The binder covers a patch on a plasmid stabilization protein from Flavobacteriales. Part of the patch is a helix that displays a histidine and a tyrosine among charged and polar side chains. The rest includes the acidic approach to that helix, and a strand running into a loop that carries a phenylalanine.

The target sequence: MKVLLSSIAKNDIKLLMRVFNAEEQHKDKYFLNDLKESIYKILNDSENTDIKSKEMQVYETENFPVQIHYLFEDNDCLFITAIFKSNN

The starting binder, a 116-residue nanobody: EVQLVESGGGLVQPGRSLTLSCAASGFTISGLALGWYRQAPGKQRELVAAIWKDYTHYADSVKGRFTISRDNAKNSIYLQMNSLRPEDTALYYCAAENIRTSIKYWGQGTQVTVSS

Co-folded model of the target and the binder:
């Protein structure tokens, strides 16, 4: 299955890296690894289910207060549309 | 009761080694972001070393001399300090953080003094 990121999601990642780096210099790398692990979990879940819906879905990352907004395009593409910090 | 208790500080000569220990009680350190910080008189507290999962980070001033580690079975965090210098003199704190909730626990600190 292919993973594609929107231009918005790519910019969201860059912004969040700056946010977490400002908390402590090393946390941007922690965030990137957590994001990669979360994407793997989304892909593993799709392999175990029949994905019929093109509806927007949300995945909360495992260790960071971050939400991944995504959808499946038919049979072979995970499309990540945006990535937001979970405020409140 | 939740506590972090540091130990192993003391007075040592330049070039010597020292191991700091930090014992956690009332919670498990597994899965938390763990760190050692230090504060010299009149200065701001600074991060010395951090560990989360298999990822470590060190301040430039201590790279190659200090090593952070943990033992989940003993619920403890360690800082091995080699080739100590007078500028390493500070009060050393351990900390544990749940990144998702931003809940952070601090120890009371242990003094390290490096002097001839």
């Amino acid at each position: 299955m292919k993973v594609l990121l929107s231009s918005i999601a790519k910019n969201d990642i860059k912004l969040l890296m700056r946010v977490f780096n400002a908390e402590e210099q090393h946390k941007d790398k922690y965030f990137l690894n957590d994001l990669k692990e979360s994407i793997y979990k989304i892909l593993n879940d799709s392999e175990n289910t029949d994905i019929k819906s093109k509806e927007m879905q949300v995945y909360e990352t495992e260790n960071f207060p971050v939400q991944i907004h995504y959808l499946f395009e038919d049979n072979d593409c995970l499309f990540i549309t945006a990535i937001f910090k979970s405020n409140n | 009761e939740v506590q972090l208790v540091e130990s192993g500080g003391g007075l040592v000569q330049p070039g010597r080694s020292l191991t700091l220990s930090c014992a956690a009680s009332g919670f498990t350190i597994s899965g938390l972001a763990l760190g050692w910080y230090r504060q010299a008189p009149g200065k701001q507290r600074e991060l010395v070393a951090a560990i989360w999962k298999d990822y470590t980070h060190y301040a430039d001033s201590v790279k190659g001399r200090f090593t952070i580690s943990r033992d989940n079975a003993k619920n403890s965090i360690y800082l091995q300090m080699n080739s100590l210098r007078p500028e390493d003199t500070a009060l050393y704190y351990c900390a544990a953080e749940n990144i998702r909730t931003s809940i952070k626990y601090w120890g009371q600190g242990t003094q390290v003094t490096v002097s001839s």

Every structure and binding effect here comes from computation, not measurement. Residues are numbered sequentially along each chain, without an antibody scheme.

At the start, the binder's framework meets target Glu24 and His26, its CDR2 lies along the helix, and its CDR3 reaches target Lys27 and the stretch from Glu60 to Phe64. Each mutant is made from the current lead and compared with it.

Q: Should Y55L/W52M/I99L/K104R be considered a downgrade from the starting design?

A: No, it is a predicted upgrade, and it becomes the current lead. Binder Met52 keeps tryptophan's contacts with target Tyr30 and Asn63. Binder Leu55 gives up tyrosine's hydrogen bond to target Asn33, while the CDR2 backbone gains hydrogen bonds to target Tyr30. Binder Leu99 reaches target Lys27 as well as Phe64, and binder Arg104 forms a salt bridge with target Glu24, which lysine only grazed. Since the edits arrive together, none can take the credit alone.

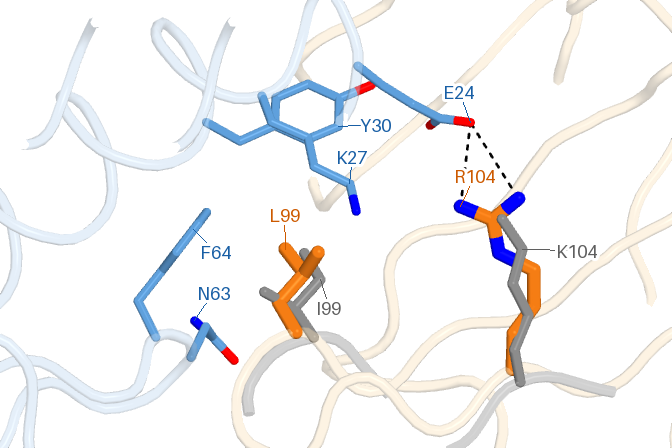
I99L and K104R, with old side chains in gray, new ones in orange, and target Glu24, Lys27, Tyr30, Asn63 and Phe64 in blue. The close-ups each come from a single predicted structure, whose polar contacts are dashed; only those that persist from model to model count as bonds in the text.

Q: Does R100N push the predicted affinity up or down?

A: Far down, and no reliable bound arrangement emerges. Binder Arg100 forms a salt bridge with target Glu60 and hydrogen bonds to the backbone of target Thr61, Glu62 and Phe64. Asparagine, short and neutral, presumably cannot span that network.

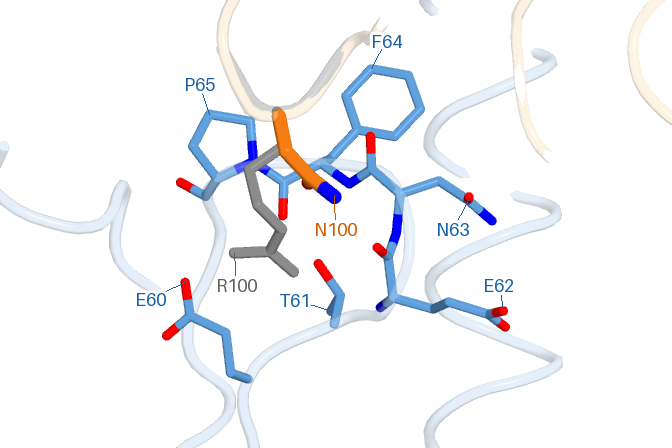
R100N laid onto the earlier pose, beside target Glu60 through Pro65.

Q: Does A33S strengthen binding to the target?

A: Yes, modelled binding strengthens, and this mutant becomes the current lead. In CDR1, binder Ala33 only brushes target Tyr30. Serine brushes target His26 too, and binder Ala50 now rests against target Tyr30. A small hydroxyl may suit these polar rings, though such light contacts hardly explain the gain.

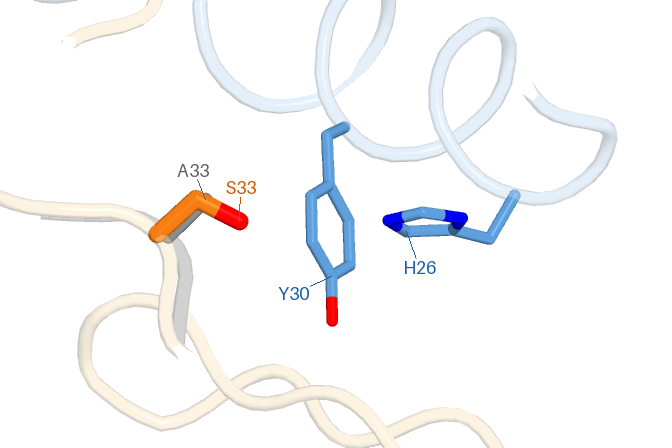
A33S with target His26 and Tyr30.

Q: Is M52L/L55Y/N98D/R104K a downgrade from the current lead?

A: Yes, a large predicted downgrade, with no dependable pose. The edits disturb binder Met52 and Leu55, both against target Tyr30, and swap the partner of target Glu24. Binder Asn98 has no steady contact, but aspartate there adds negative charge to a loop facing an acidic surface. We cannot separate these possible causes.

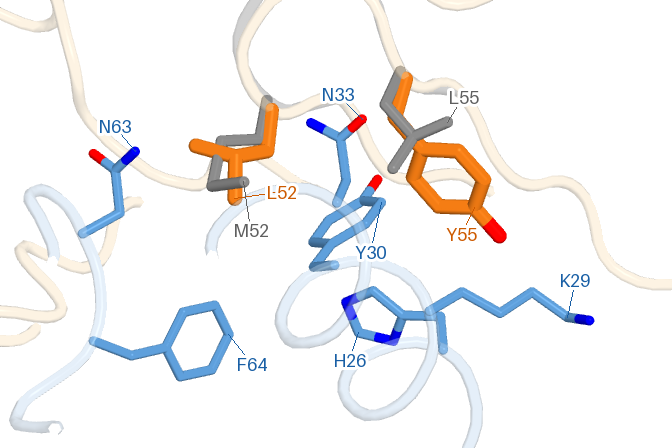
L55Y and M52L overlaid on the earlier pose, near target His26, Tyr30, Asn33 and Asn63.

Q: Which way would you expect L55Y/N98D/S102G/I103E to move the affinity?

A: Sharply down, in the prediction, and the binder cannot be placed with confidence. Binder positions 98, 102 and 103 have no lasting target contacts to lose, but the new acids may be repelled, and glycine may loosen CDR3. This mutant shares L55Y/N98D with the previous one, which casts suspicion on the pair without isolating either.

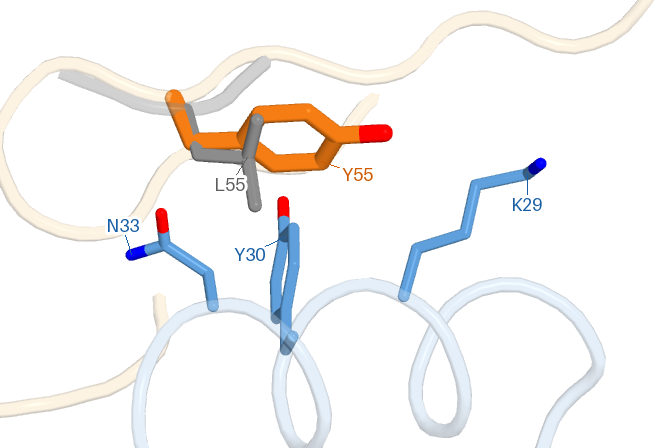
L55Y set on the earlier pose, with target Lys29, Tyr30 and Asn33.

Q: Does G31I/I51L/L99I/R100K make binding stronger?

A: No, computed binding is much weaker, leaving no trustworthy pose. Lysine keeps the charge of binder Arg100 but lacks its flat guanidinium group, which can donate hydrogen bonds in several directions. That is a plausible cause, although the other edits alter residues touching target Asn63, Tyr30, Lys27 and Phe64.

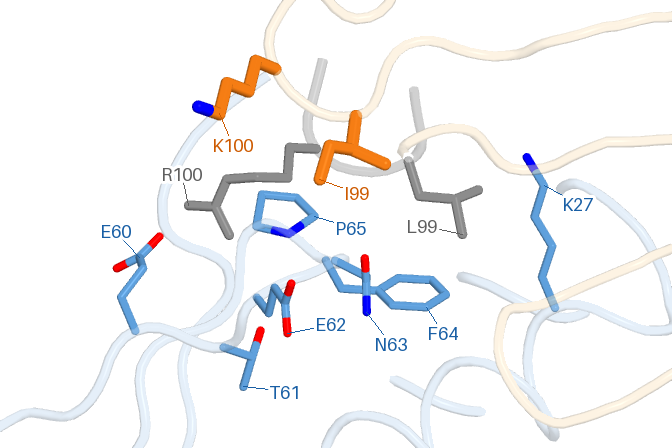
R100K and L99I on the earlier pose, with target Lys27 and Glu60 through Pro65.

Q: Should we count R104K on its own as a downgrade?

A: No, it is predicted to be essentially a lateral move, and the current lead keeps arginine. Either side chain forms the salt bridge with target Glu24, so a positive charge seems sufficient. This also makes R104K an unlikely sole cause of the earlier large loss that included it.

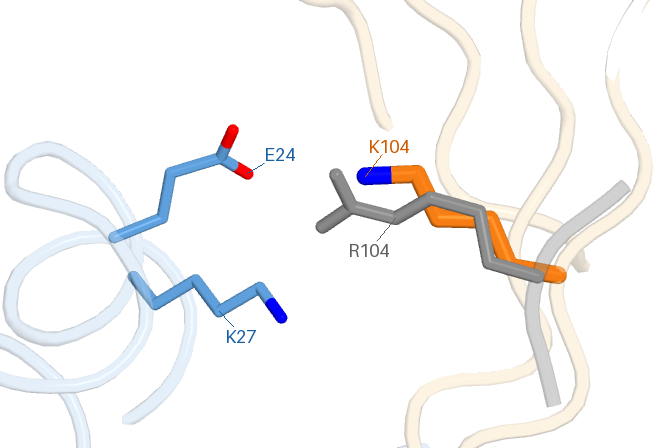
R104K with target Glu24 and Lys27.

Q: Does M52W send the affinity up or down?

A: Up, by prediction, and the edit joins the current lead. Binder Met52 lies against target Tyr30 and Asn63. Tryptophan keeps both, extends to target Asn33 and Asp34, and hydrogen bonds to target Tyr30 through its backbone. The broad ring's coverage apparently outweighs the loss of binder Ala50's contacts with target Tyr30 and of binder Lys53's salt bridge with target Glu62.

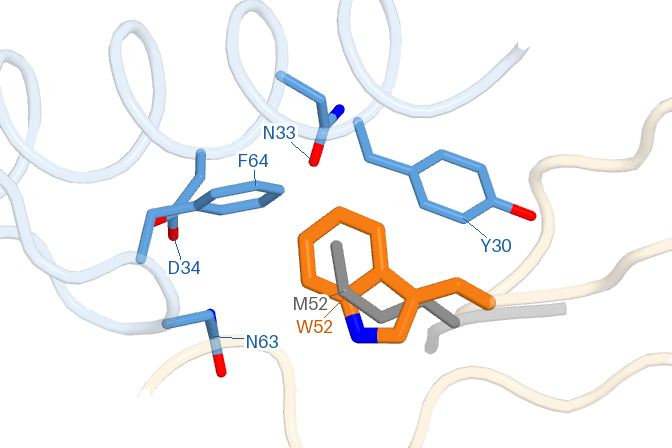
M52W among target Tyr30, Asn33, Asp34, Asn63 and Phe64.

Q: With that tryptophan in place, does R100N strengthen binding?

A: No, predicted binding is again far weaker, with no credible pose. Better coverage of the helix evidently cannot replace arginine's hold on target Glu60 and the adjoining backbone.

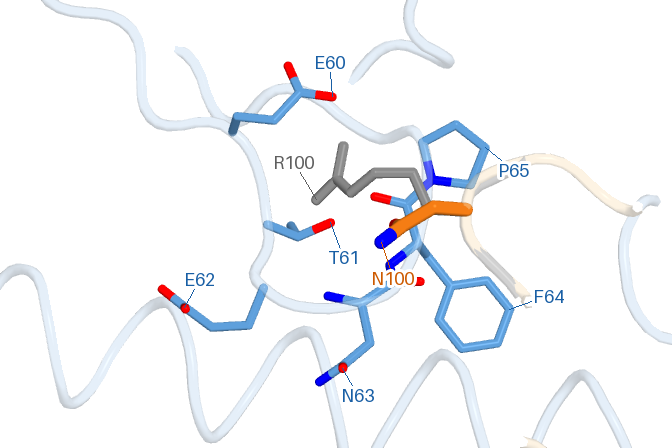
R100N superimposed on the earlier pose, near target Glu60, Thr61, Glu62 and Phe64.

Q: Would you call S33E a downgrade?

A: Yes, the model makes it a severe one and finds no convincing pose. Binder Ser33 sits just within reach of target His26 and Tyr30. Glutamate is probably too long for a space that accepts alanine and serine, and it may bring negative charge toward target Glu24.

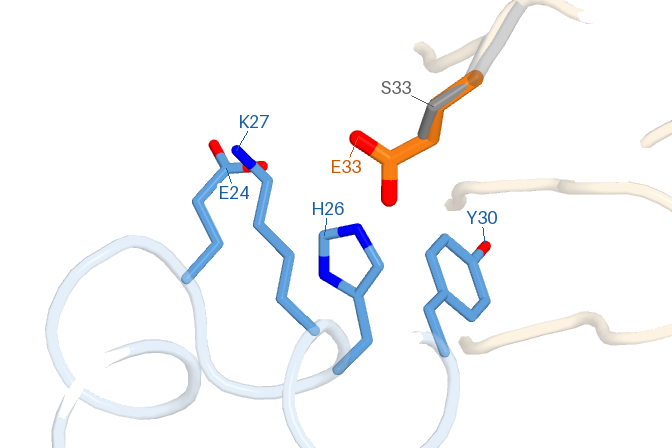
S33E placed on the earlier pose, with target Glu24, His26, Lys27 and Tyr30.

Q: In your opinion, does R100L raise or lower the affinity?

A: It lowers the computed affinity greatly, and the binder's placement becomes uncertain. Leucine might seem a good neighbour for target Phe64, but its side chain can neither pair with target Glu60 nor hydrogen bond to the loop as arginine does.

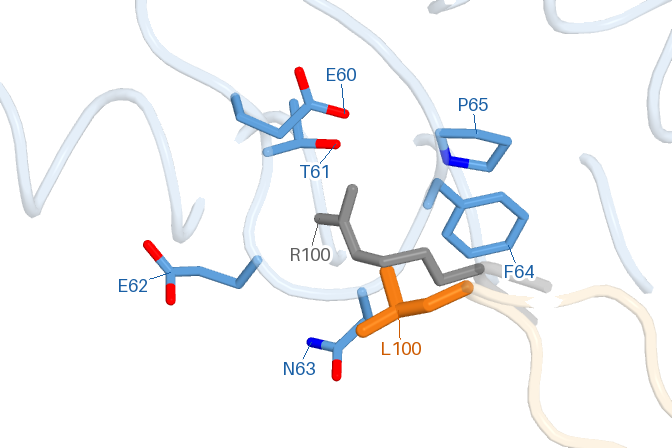
R100L on the earlier pose, alongside target Glu60 through Pro65.

Q: Does R100Y tighten binding?

A: No, binding is expected to be far weaker, again without a secure pose. Tyrosine offers length and a hydroxyl, but no positive charge for target Glu60. Size alone does not appear to substitute for arginine's polar contacts.

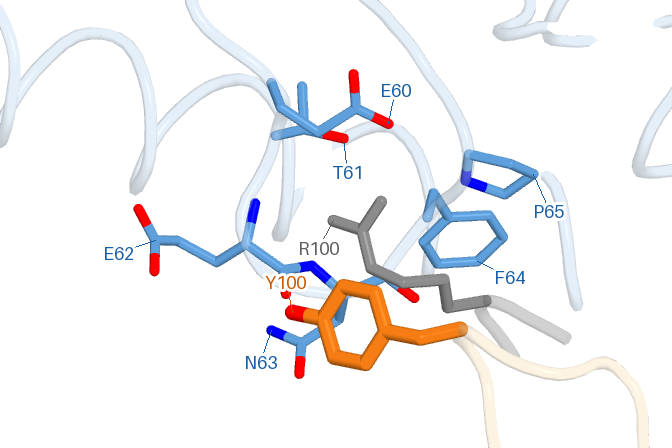
R100Y laid over the earlier pose, next to target Glu60 through Pro65.

Q: Is L55F a step down from the current lead?

A: Yes, a predicted downgrade. Phenylalanine touches target Tyr30 and Asn33 just as leucine does, but binder Ile51 loses its backbone hydrogen bond to target Tyr30. The bulkier ring may nudge CDR2 out of its preferred fit.

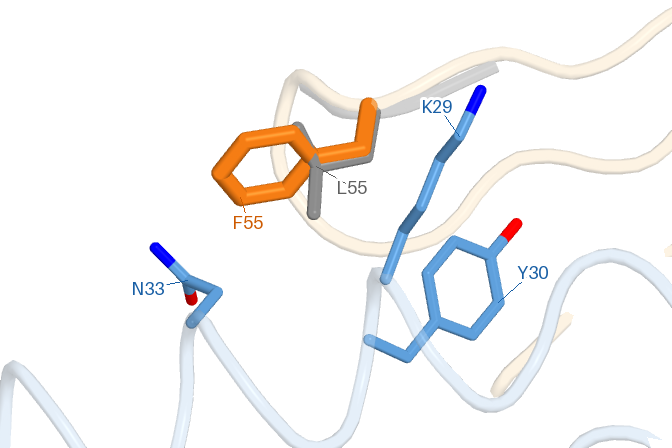
L55F with target Lys29, Tyr30 and Asn33.

Q: Does S33D/L55I/I103V/R104K move the affinity up or down?

A: The modelled affinity drops steeply, and no pose is well supported. Aspartate at binder position 33 recalls the glutamate tried there, suggesting that acid is unwelcome near target His26 and Tyr30. However, isoleucine at binder position 55 also changes the shape presented to target Tyr30 and Asn33, so the blame stays unassigned.

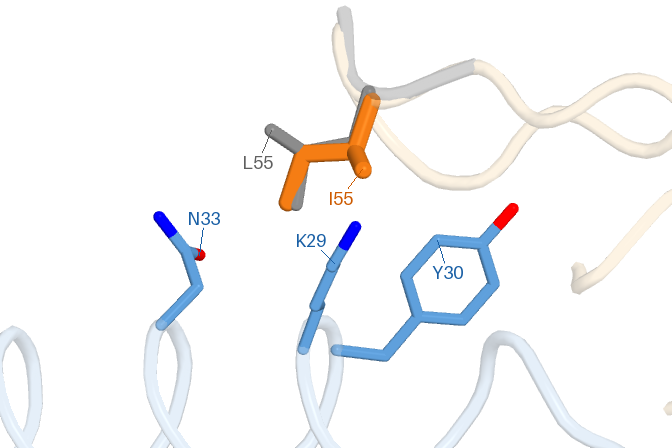
L55I overlaid on the earlier pose, by target Lys29, Tyr30 and Asn33.

Q: Does W52G/D54K/L55Y/R104K strengthen binding?

A: No, predicted binding gets weaker, though a pose survives. Binder Lys54 gains a salt bridge with target Glu37 as binder Lys53 loses its own, and binder Tyr55 hydrogen bonds to target His26. Meanwhile, glycine merely grazes target Tyr30 where tryptophan covered a broad patch, and binder Arg100 loses its backbone hydrogen bond with target Asn63. The new contacts seem not to repay those losses.

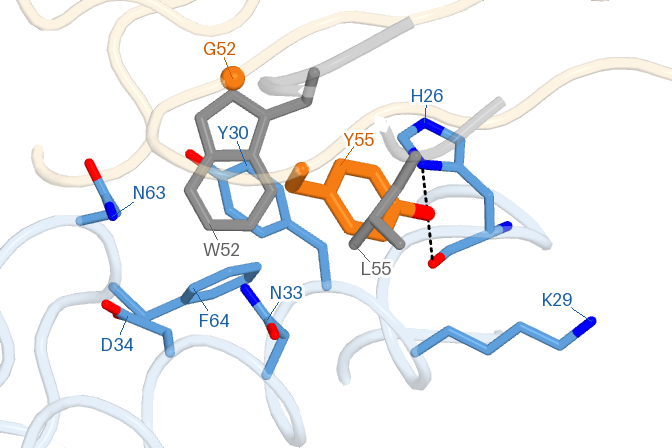
L55Y and W52G with target His26, Lys29, Tyr30, Asn33, Asp34 and Asn63.

Q: Should A50N be regarded as a downgrade?

A: No, it computes as a sideways move, so alanine stays. Asparagine keeps the contact with target His26 and adds contact and a hydrogen bond with target Tyr30, but the backbones of binder Ile51 and Trp52 lose their bonds to that tyrosine. The trade appears roughly even.

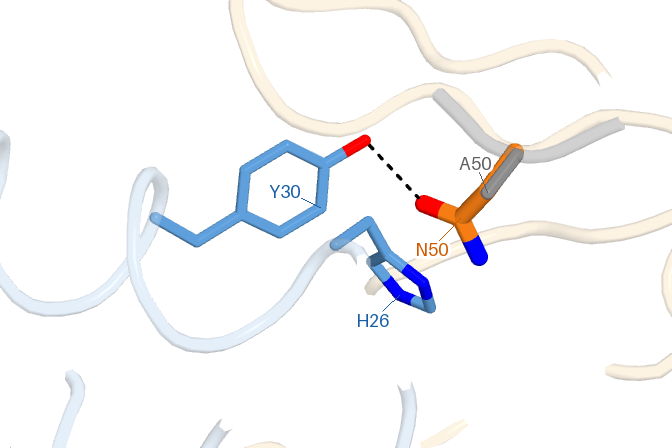
A50N with target His26 and Tyr30.

Q: Which way does G31N/W52Y/L55Y/R104K push the affinity?

A: Far down, as predicted, with no reliable pose to inspect. Tyrosines replace both binder Trp52 and Leu55, which may spoil the fit around target Tyr30 and Asn33. Binder Gly31 has no steady contact but could matter to the shape of CDR1. The contacts do not explain why this mutant fares worse than the one with glycine at position 52.

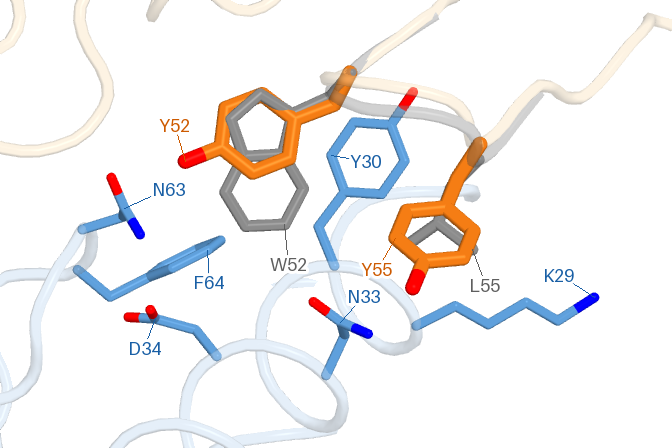
W52Y and L55Y on the earlier pose, with target Lys29, Tyr30, Asn33, Asp34 and Asn63.

The best design overall is the lead established by M52W, which differs from the start by A33S/Y55L/I99L/K104R. Its predicted binding is far better than the start's, and its interface is modelled with moderate confidence.

Its sequence: EVQLVESGGGLVQPGRSLTLSCAASGFTISGLSLGWYRQAPGKQRELVAAIWKDLTHYADSVKGRFTISRDNAKNSIYLQMNSLRPEDTALYYCAAENLRTSIRYWGQGTQVTVSS

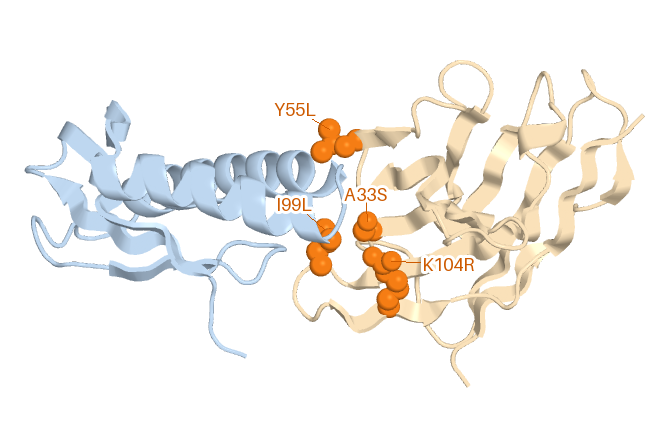
The whole final complex, with the target in pale blue, the binder in pale orange, and side chains that differ from the start as orange spheres.

So what does this target want from a binder? Above all, the predictions favor arginine at binder position 100, pairing with target Glu60 and bonding to the loop backbone. Around target Tyr30, they favor a broad tryptophan at binder position 52, leucine over phenylalanine at 55, and a small serine at 33. Either arginine or lysine at binder position 104 serves target Glu24. The best design also has leucine at 99 against target Lys27 and Phe64, although that choice is never tested alone.

The predictions argue against neutral replacements for binder Arg100 and against an acid at position 33. Less certainly, because the edits come in groups, they discourage adding acids to CDR3 or shrinking binder Trp52. They also give no reward for a new hydrogen bond to target Tyr30 when it displaces those the binder's backbone already makes.